Student: What stands out on this target is a phenylalanine, a flat aromatic ring on a helix surface made mostly of leucines. The target is large ribosomal subunit protein uL22 from Rhabditida, perhaps one domain of it, and the binder is a nanobody. Here are the sequences, both numbered straight along the chain.

Target uL22: MGKIHYSKQPENSTKSCKARGSDLRVHFKNTHETAQAIKHMPLKRAIRFLENVKEKKEIVPFRKFNHRVGRKAQTKAWGHTQGRWPKKSAEFLLQLLRLVIF
Starting nanobody: QVQLQESGGGLVQAGGSLRLSCTVSGRISGNSAMGWFRQAAGKGREFVAAMIWEFGLAYHTDSVKGRFTISKDSAKNTMYLQMNSLKPEDTAVYYCAHLSRLAPLRRPENYDNWGQGTQVTVSS

Structure prediction before any mutation:
């Protein structure tokens, strides 16, 4: 239960959601790109891919949120130039797949 | 709170295709899932497919894999089930359902909102 704790703000619950949304948006961009990479993979391949991303053996191409994302040789397998290895997003999606599918 | 309405069911010959639609009223949160279930006469509700909404991650039961495809149109707030190569054993009432928190997607008891269902009948 690793919820983010924020100091009480003078703003209403909408601001509280916005602050949480700001932290979620940082993880969201990486997680969005990672989810898009596995979207059409069979489940077993998606799991293996996510494990390999954590070890930098396979790369996540960054197509939508690619501002200041470096070019990497591994993205050639995707026909792309920019990518990262978002370990936290890969771990999150791996846990999600194991929890809600199995 | 969301409300769900299925459409697109009907009578079709074996080998044919149908596309079911599930129109969702209300906002679907990113931490939710949408699913398709079916119920044949005298049987319980069987998992067909589900999608984790925010990321469009989809899962299908083995008996429909390769024939059925769950998809969405976020702009129209609508989920689809494309059903190809239909077989008589696919005959059932098809339901769409909403799961407001992520939990095991294959268990109908985890879903908190259901549509009325749409009949799909596949004749030989």
């Amino acid at each position: 239960m690793g919820k983010i704790h924020y100091s009480k703000q003078p703003e209403n619950s909408t601001k509280s959601c916005k602050a949480r949304g700001s932290d979620l948006r940082v993880h969201f961009k990486n997680t969005h790109e990672t989810a898009q990479a596995i979207k059409h993979m069979p489940l077993k391949r998606a799991i293996r891919f996510l494990e390999n991303v954590k070890e930098k053996k396979e790369i996540v191409p960054f197509r939508k949120f690619n501002h200041r994302v470096g070019r990497k040789a591994q993205t050639k397998a995707w026909g792309h130039t920019q990518g990262r290895w978002p370990k936290k997003s890969a771990e999150f999606l791996l846990q999600l797949l194991r929890l809600v599918i199995f | 709170q969301v409300q769900l309405q299925e459409s697109g069911g009907g009578l079709v010959q074996a080998g044919g295709s149908l596309r079911l639609s599930c129109t969702v009223s209300g906002r679907i949160s990113g931490n939710s899932a949408m699913g398709w279930f079916r119920q044949a006469a005298g049987k319980g509700r069987e998992f067909v497919a589900a999608m984790i909404w925010e990321f469009g991650l989809a899962y299908h039961t083995d008996s429909v894999k390769g024939r059925f495809t769950i998809s969405k149109d976020s702009a129209k707030n609508t989920m689809y089930l494309q059903m190809n190569s239909l077989k008589p054993e696919d005959t059932a009432v098809y339901y769409c359902a909403h799961l407001s928190r992520l939990a095991p997607l294959r268990r109908p008891e985890n879903y908190d909102n259901w549509g009325q269902g749409t009949q799909v009948t596949v004749s030989s």

Tutor: That ring is the target's F92. Around it lie L93, L96, L97 and V100 on the same helix, with T31, A35, I38 and K39 on another, and the chain ends at F102. In the starting model, the binder's CDR2 loop lays I52, F55, L57 and Y59 across these helices, while CDR3 adds L102 and L105. Everything here is computed, structures and outcomes alike: a prediction model's interface score sorts the candidates, and no assay has tested them.

Student: The first candidate is N31->L/A103->N. In the start, the binder's N31 in CDR1 has no steady partner, and A103 in CDR3 only grazes the target's V100. What happens?

Tutor: The pair is predicted to be beneficial, so it becomes the current lead. L31 now lightly touches F92, N103 brushes L99 and V100, and the unchanged F55 gains contact with F92. A greasy side chain plausibly suits the ring better than a polar one, but the two substitutions are not separated.

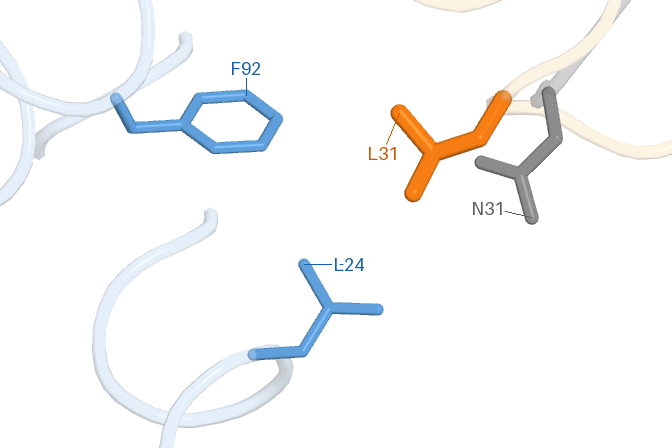
N31->L in CDR1, old side chain gray and new one orange, with the target's L24 and F92 in blue. Only one of the repeated predictions is pictured each time, with dashes for its possible hydrogen bonds; the text goes by what most predictions agree on, which may be fewer bonds.

Student: Next is I52->V/Y111->S. I52 in CDR2 rests against the target's L96; Y111 in CDR3 has no steady contact.

Tutor: This candidate is predicted to bind more weakly, and the current lead stays. V52 meets F92 instead of L96, the binder settles differently, and L102 loses both L96 and V100. Valine is smaller than isoleucine, which may leave the contact less well filled, though Y111->S could also contribute.

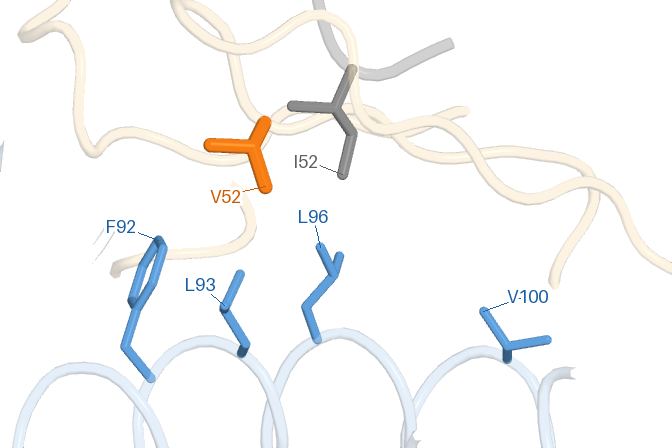
I52->V in CDR2, beside the target's F92, L93, L96 and V100.

Student: Then P104->S/R106->I, both in CDR3. P104 lightly touches L99, V100 and F102 at the end of the target chain, and R106 has no steady contact.

Tutor: Predicted to be deleterious, so it is not carried forward. Yet S104 keeps all those light contacts and adds I101, which I106 also grazes. The contacts don't explain the drop.

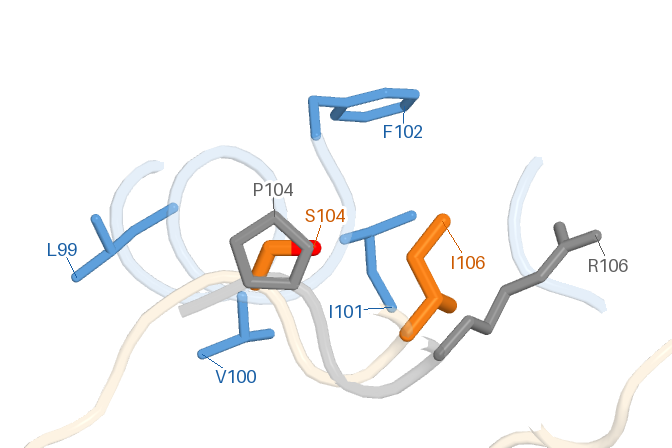
P104->S and R106->I in CDR3, near the target's L99, V100, I101 and F102.

Student: What about I52->R alone? It puts a long, charged side chain where isoleucine meets L96.

Tutor: It is predicted to be strongly deleterious. The model finds no placement for this candidate that it trusts, so there are no new contacts to read. A likely reason is that a positive charge gains little from a leucine surface. The current lead is unchanged.

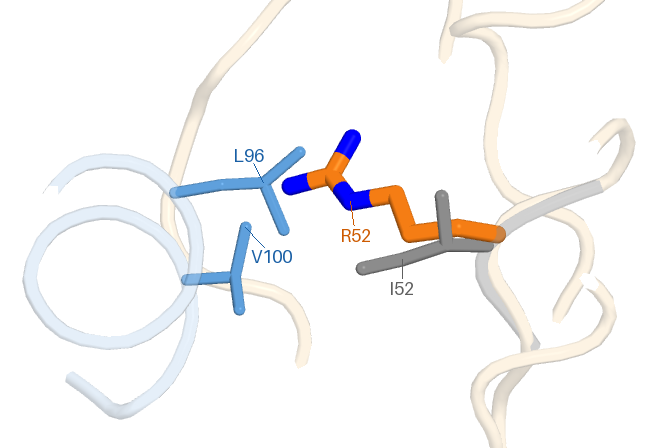
I52->R laid onto the current lead's pose, with the target's L96 and V100.

Student: The same swap can be tried in CDR3: L102->R. In the current lead, L102 presses on L96 and V100.

Tutor: That candidate, too, is predicted to bind more weakly, and it is set aside. R102 does find partners, lying against F92 and L99 and hydrogen-bonding with Q95. But the binder moves: F55 loses F92, and L105 pairs with the backbone of L99 instead of V100. The new polar contact perhaps doesn't repay what the greasy leucine provided.

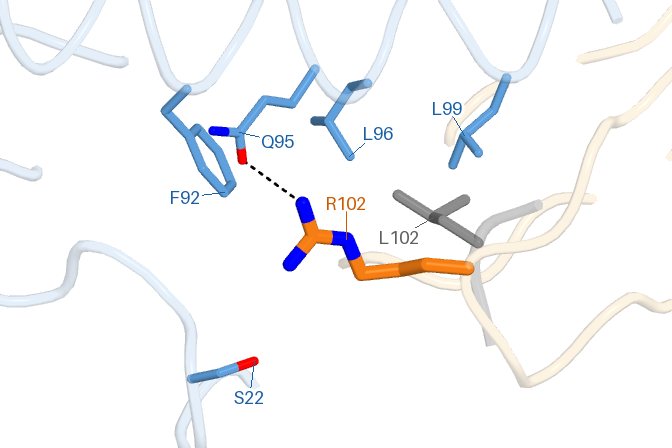
L102->R, with the old binder laid onto the new pose, near the target's S22, F92, Q95, L96 and L99.

Student: Arginine again, now as L57->R. L57 in CDR2 sits against I38 and the carbon chain of K39.

Tutor: Deleterious, by the prediction. R57 hydrogen-bonds to the backbone of I38 and M41, while the binder shifts and F55 loses F92. One plausible cost is placing a positive charge close to K39, which is positive as well. The lead still carries L57.

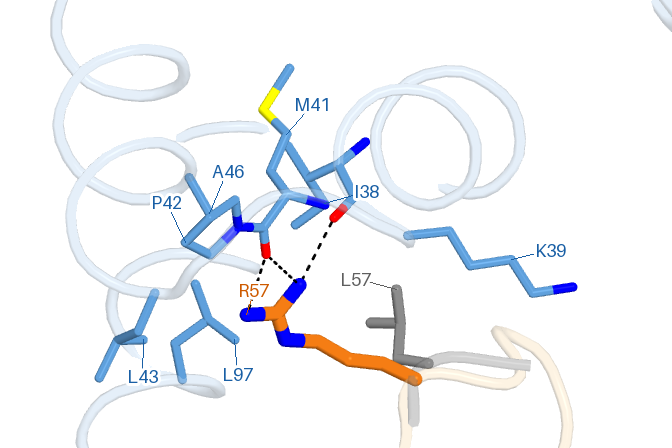
L57->R in CDR2, near the target's I38, K39, M41, P42, L43, A46 and L97.

Student: G56->E/Y59->F stays in CDR2. G56 only skims K39, and Y59 lies on L97.

Tutor: Here the candidate is predicted to bind more tightly, and it becomes the current lead. E56 rests along K39 and forms a salt bridge with it; F59 covers L97 and now V100. Opposite charges at K39 and a ring without its hydroxyl on a greasy patch both make sense, but the gain belongs to the pair.

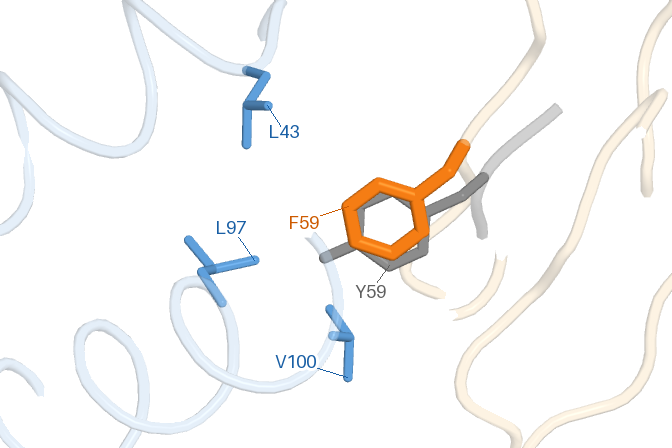
Y59->F in CDR2, beside the target's L43, L97 and V100.

Student: If losing a hydroxyl is tolerable there, what about adding one with F55->Y? F55 touches T31, H32, A35 and F92.

Tutor: The substitution is predicted to be neutral, so the lead stays as it is. Y55 keeps T31, A35 and F92 and gives up only H32. The aromatic ring, which both residues share, probably does most of the work.

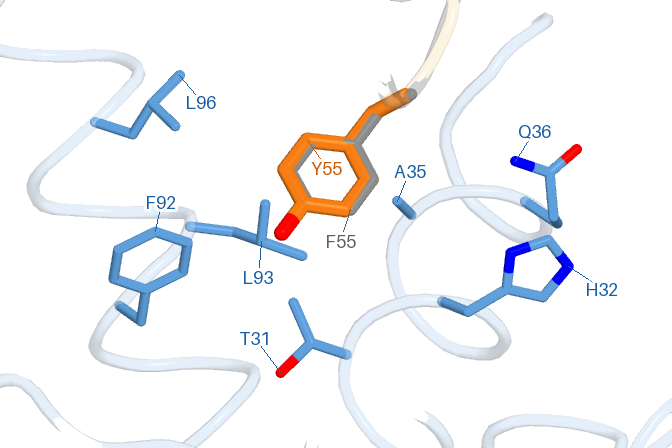
F55->Y in CDR2, near the target's T31, H32, A35, Q36, F92, L93 and L96.

Student: F55->D/L102->A is harsher. It removes the ring that touches T31, H32, A35 and F92, and trims the leucine on L96 and V100.

Tutor: Predicted binding falls sharply, and the candidate is dropped. The model offers no pose reliable enough to describe. Losing greasy surface in two places, with a negative charge added in one, is a reasonable explanation, but this candidate can't divide the blame.

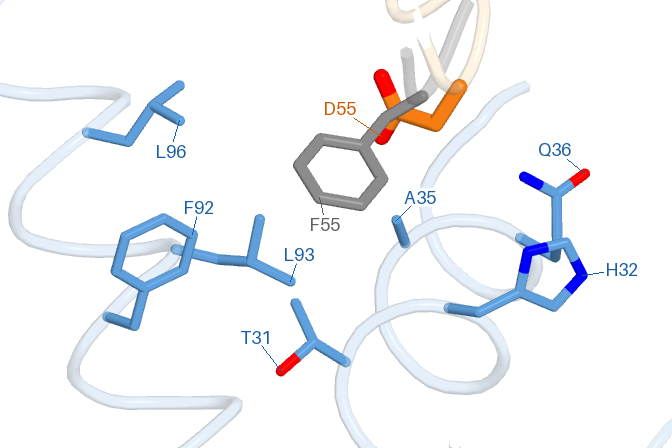
F55->D laid onto the current lead's pose, near the target's T31, H32, A35, Q36, F92, L93 and L96.

Student: F55->V/F59->G takes away two rings instead: F55 with the contacts just described, and F59 on L97 and V100.

Tutor: Strongly deleterious, according to the prediction, so both rings remain in the lead. V55 reaches only A35 and L93, and G59 just grazes V100. The binder also moves, and L102 lets go of L96 and V100. Both replacements are much smaller, which probably leaves greasy surface uncovered.

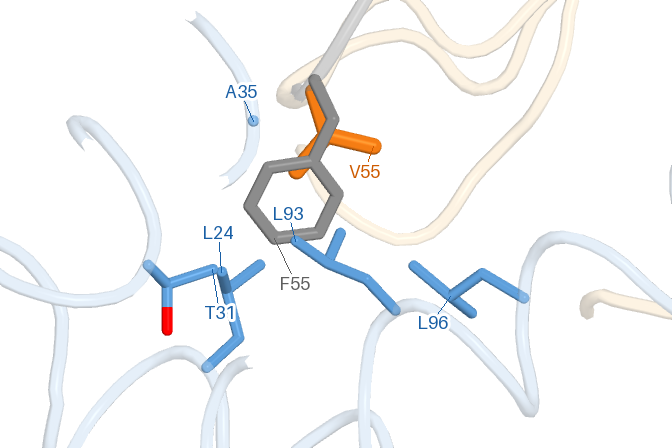
F55->V, with the old binder laid onto the new pose, near the target's L24, T31, A35, L93 and L96.

Student: Back to CDR3 with P104->K. In the current lead, P104 leans on F102.

Tutor: This single substitution is predicted to be beneficial, and the current lead now carries it. K104 still covers F102, adds L99, and hydrogen-bonds to the backbone of R98, L99 and F102. The pose adjusts, with F59 trading V100 for I101. Lysine is long and can hydrogen-bond through its side chain, which proline cannot, and that likely helps at the chain's end.

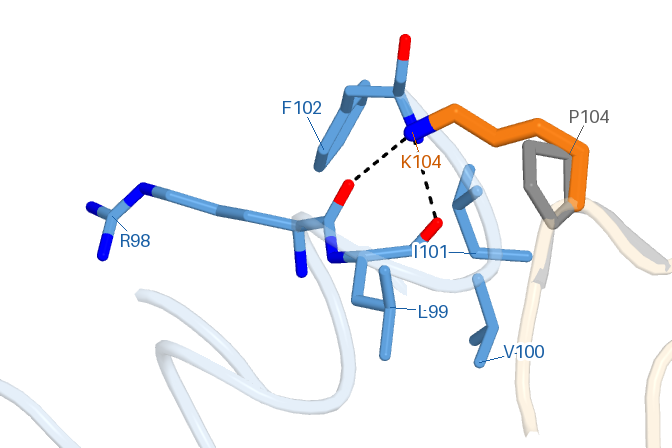
P104->K, with the old binder laid onto the new pose, near the target's R98, L99, V100, I101 and F102.

Student: Would another positive residue serve as well? E56->F/K104->R tests that, while also replacing the glutamate that is salt-bridged to K39.

Tutor: It is predicted to bind more weakly, so E56 and K104 stay. F56 merely skims K39, and the salt bridge is gone. R104 keeps F102, both its surface and its backbone, but loses R98 and L99. Either loss could matter, so this isn't a clean verdict on arginine.

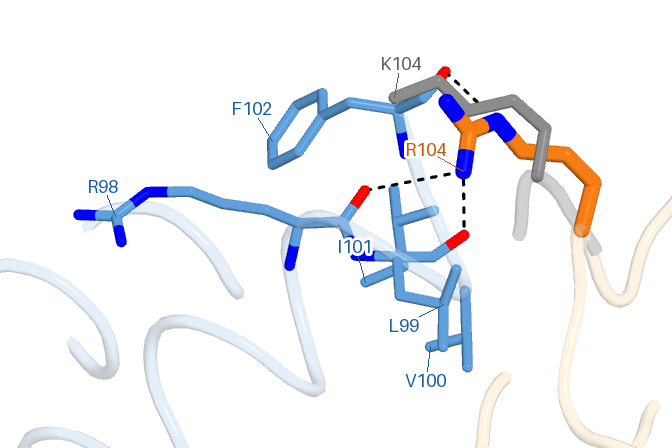
K104->R in CDR3, near the target's R98, L99, V100, I101 and F102.

Student: R27->N/L102->W puts a large ring in CDR3. R27 in CDR1 has no steady contact, and L102 now sits on V100.

Tutor: Predicted to be strongly deleterious; the lead keeps L102. W102 lies on F92 and L96 rather than V100, and the binder shifts. Tryptophan may simply be too bulky there. N27 touches nothing steadily, but its share remains untested.

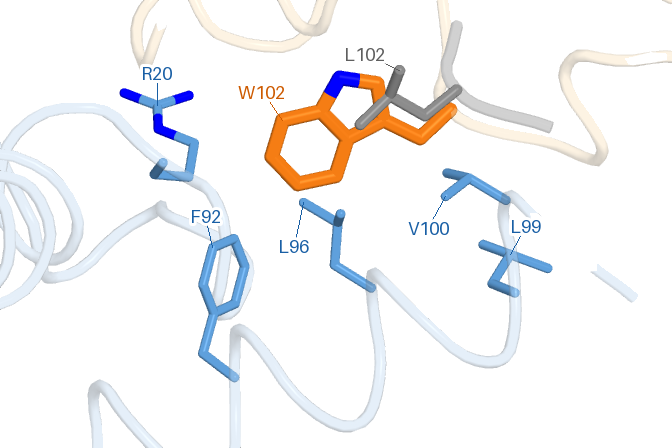
L102->W in CDR3, near the target's R20, F92, L96, L99 and V100.

Student: For E54->M/A58->V, E54 in CDR2 rests on F28, and A58 grazes M1 at the start of the target chain.

Tutor: No real change is predicted: the pair is neutral and isn't adopted. M54 still covers F28, while V58 loses its light touch on M1 as the pose shifts a little. Contact with F28 apparently doesn't require a charge.

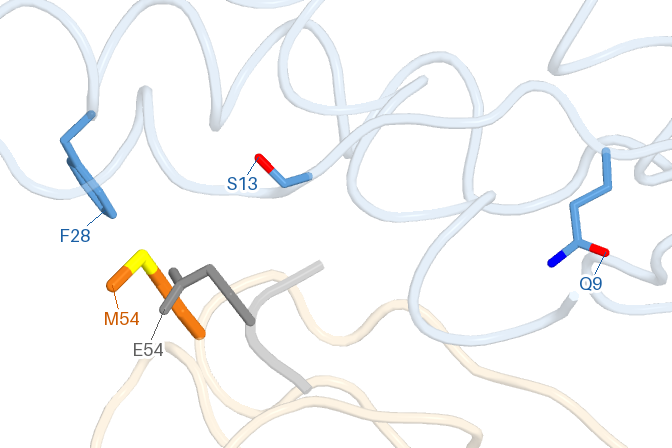
E54->M in CDR2, near the target's Q9, S13 and F28.

Student: Now L102->A by itself, shortening the side chain on V100.

Tutor: The prediction is deleterious, and this time nothing else changes in the sequence. A102 only grazes L96, L99 and V100, and the binder moves. Alanine is still apolar, so lost size is the likely reason. The lead stands.

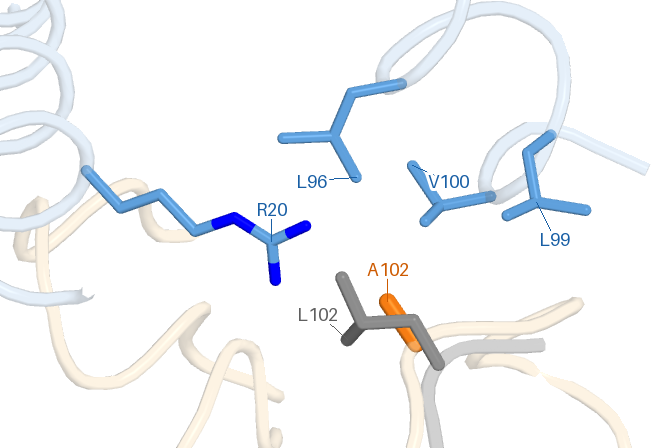
L102->A in CDR3, near the target's R20, L96, L99 and V100.

Student: And L102->G, which removes the side chain from V100 altogether?

Tutor: Predicted to bind far more weakly, so it is rejected. G102 just brushes L99, and the pose shifts again. With no side chain, there is probably too little greasy surface to hold the loop in place.

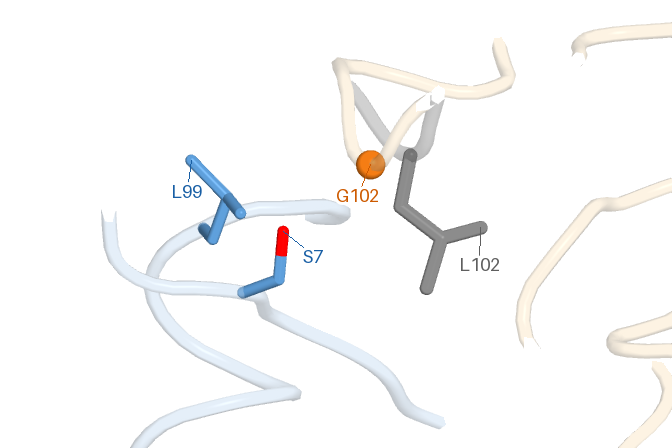
L102->G, with the old binder laid onto the new pose, near the target's S7 and L99.

Student: So which design finishes ahead?

Tutor: The one that took in P104->K, which also carries N31->L, A103->N, G56->E and Y59->F. It is predicted to bind far more tightly than the start, with a confidently modelled interface.

Final nanobody: QVQLQESGGGLVQAGGSLRLSCTVSGRISGLSAMGWFRQAAGKGREFVAAMIWEFELAFHTDSVKGRFTISKDSAKNTMYLQMNSLKPEDTAVYYCAHLSRLNKLRRPENYDNWGQGTQVTVSS

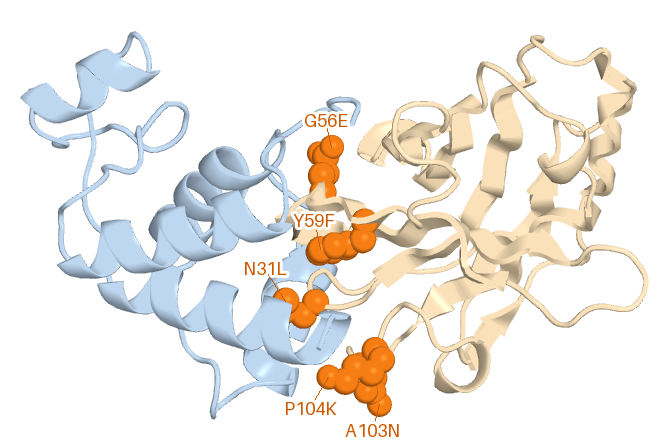
The whole final complex, with the target pale blue, the binder pale orange and the side chains that differ from the start as orange spheres.

Student: What, then, does this target want from a binder?

Tutor: The predictions favor greasy side chains of fitting size over the helices. At 102, keep leucine: alanine and glycine each fare worse alone, as does charged arginine, and tryptophan fails alongside another substitution. At 52, keep isoleucine; arginine is very poorly predicted, and valine is doubtful because it was paired. Position 55 wants an aromatic ring, phenylalanine or tyrosine, over T31 and A35. Position 57 favors leucine over arginine.

Around that core, place charge where it has a partner. E56 opposite K39 looks favorable, as does F59 on L97 and I101, though they arrived together. K104 has the clearest support, reaching the backbone near F102; arginine there is less certain. L31 against F92 is promising but was never isolated from N103. L105 also pairs with V100 through its backbone, so avoid changes that disturb the CDR3 loop. Above all, avoid putting charge on the leucine surface or shrinking the side chains that cover it.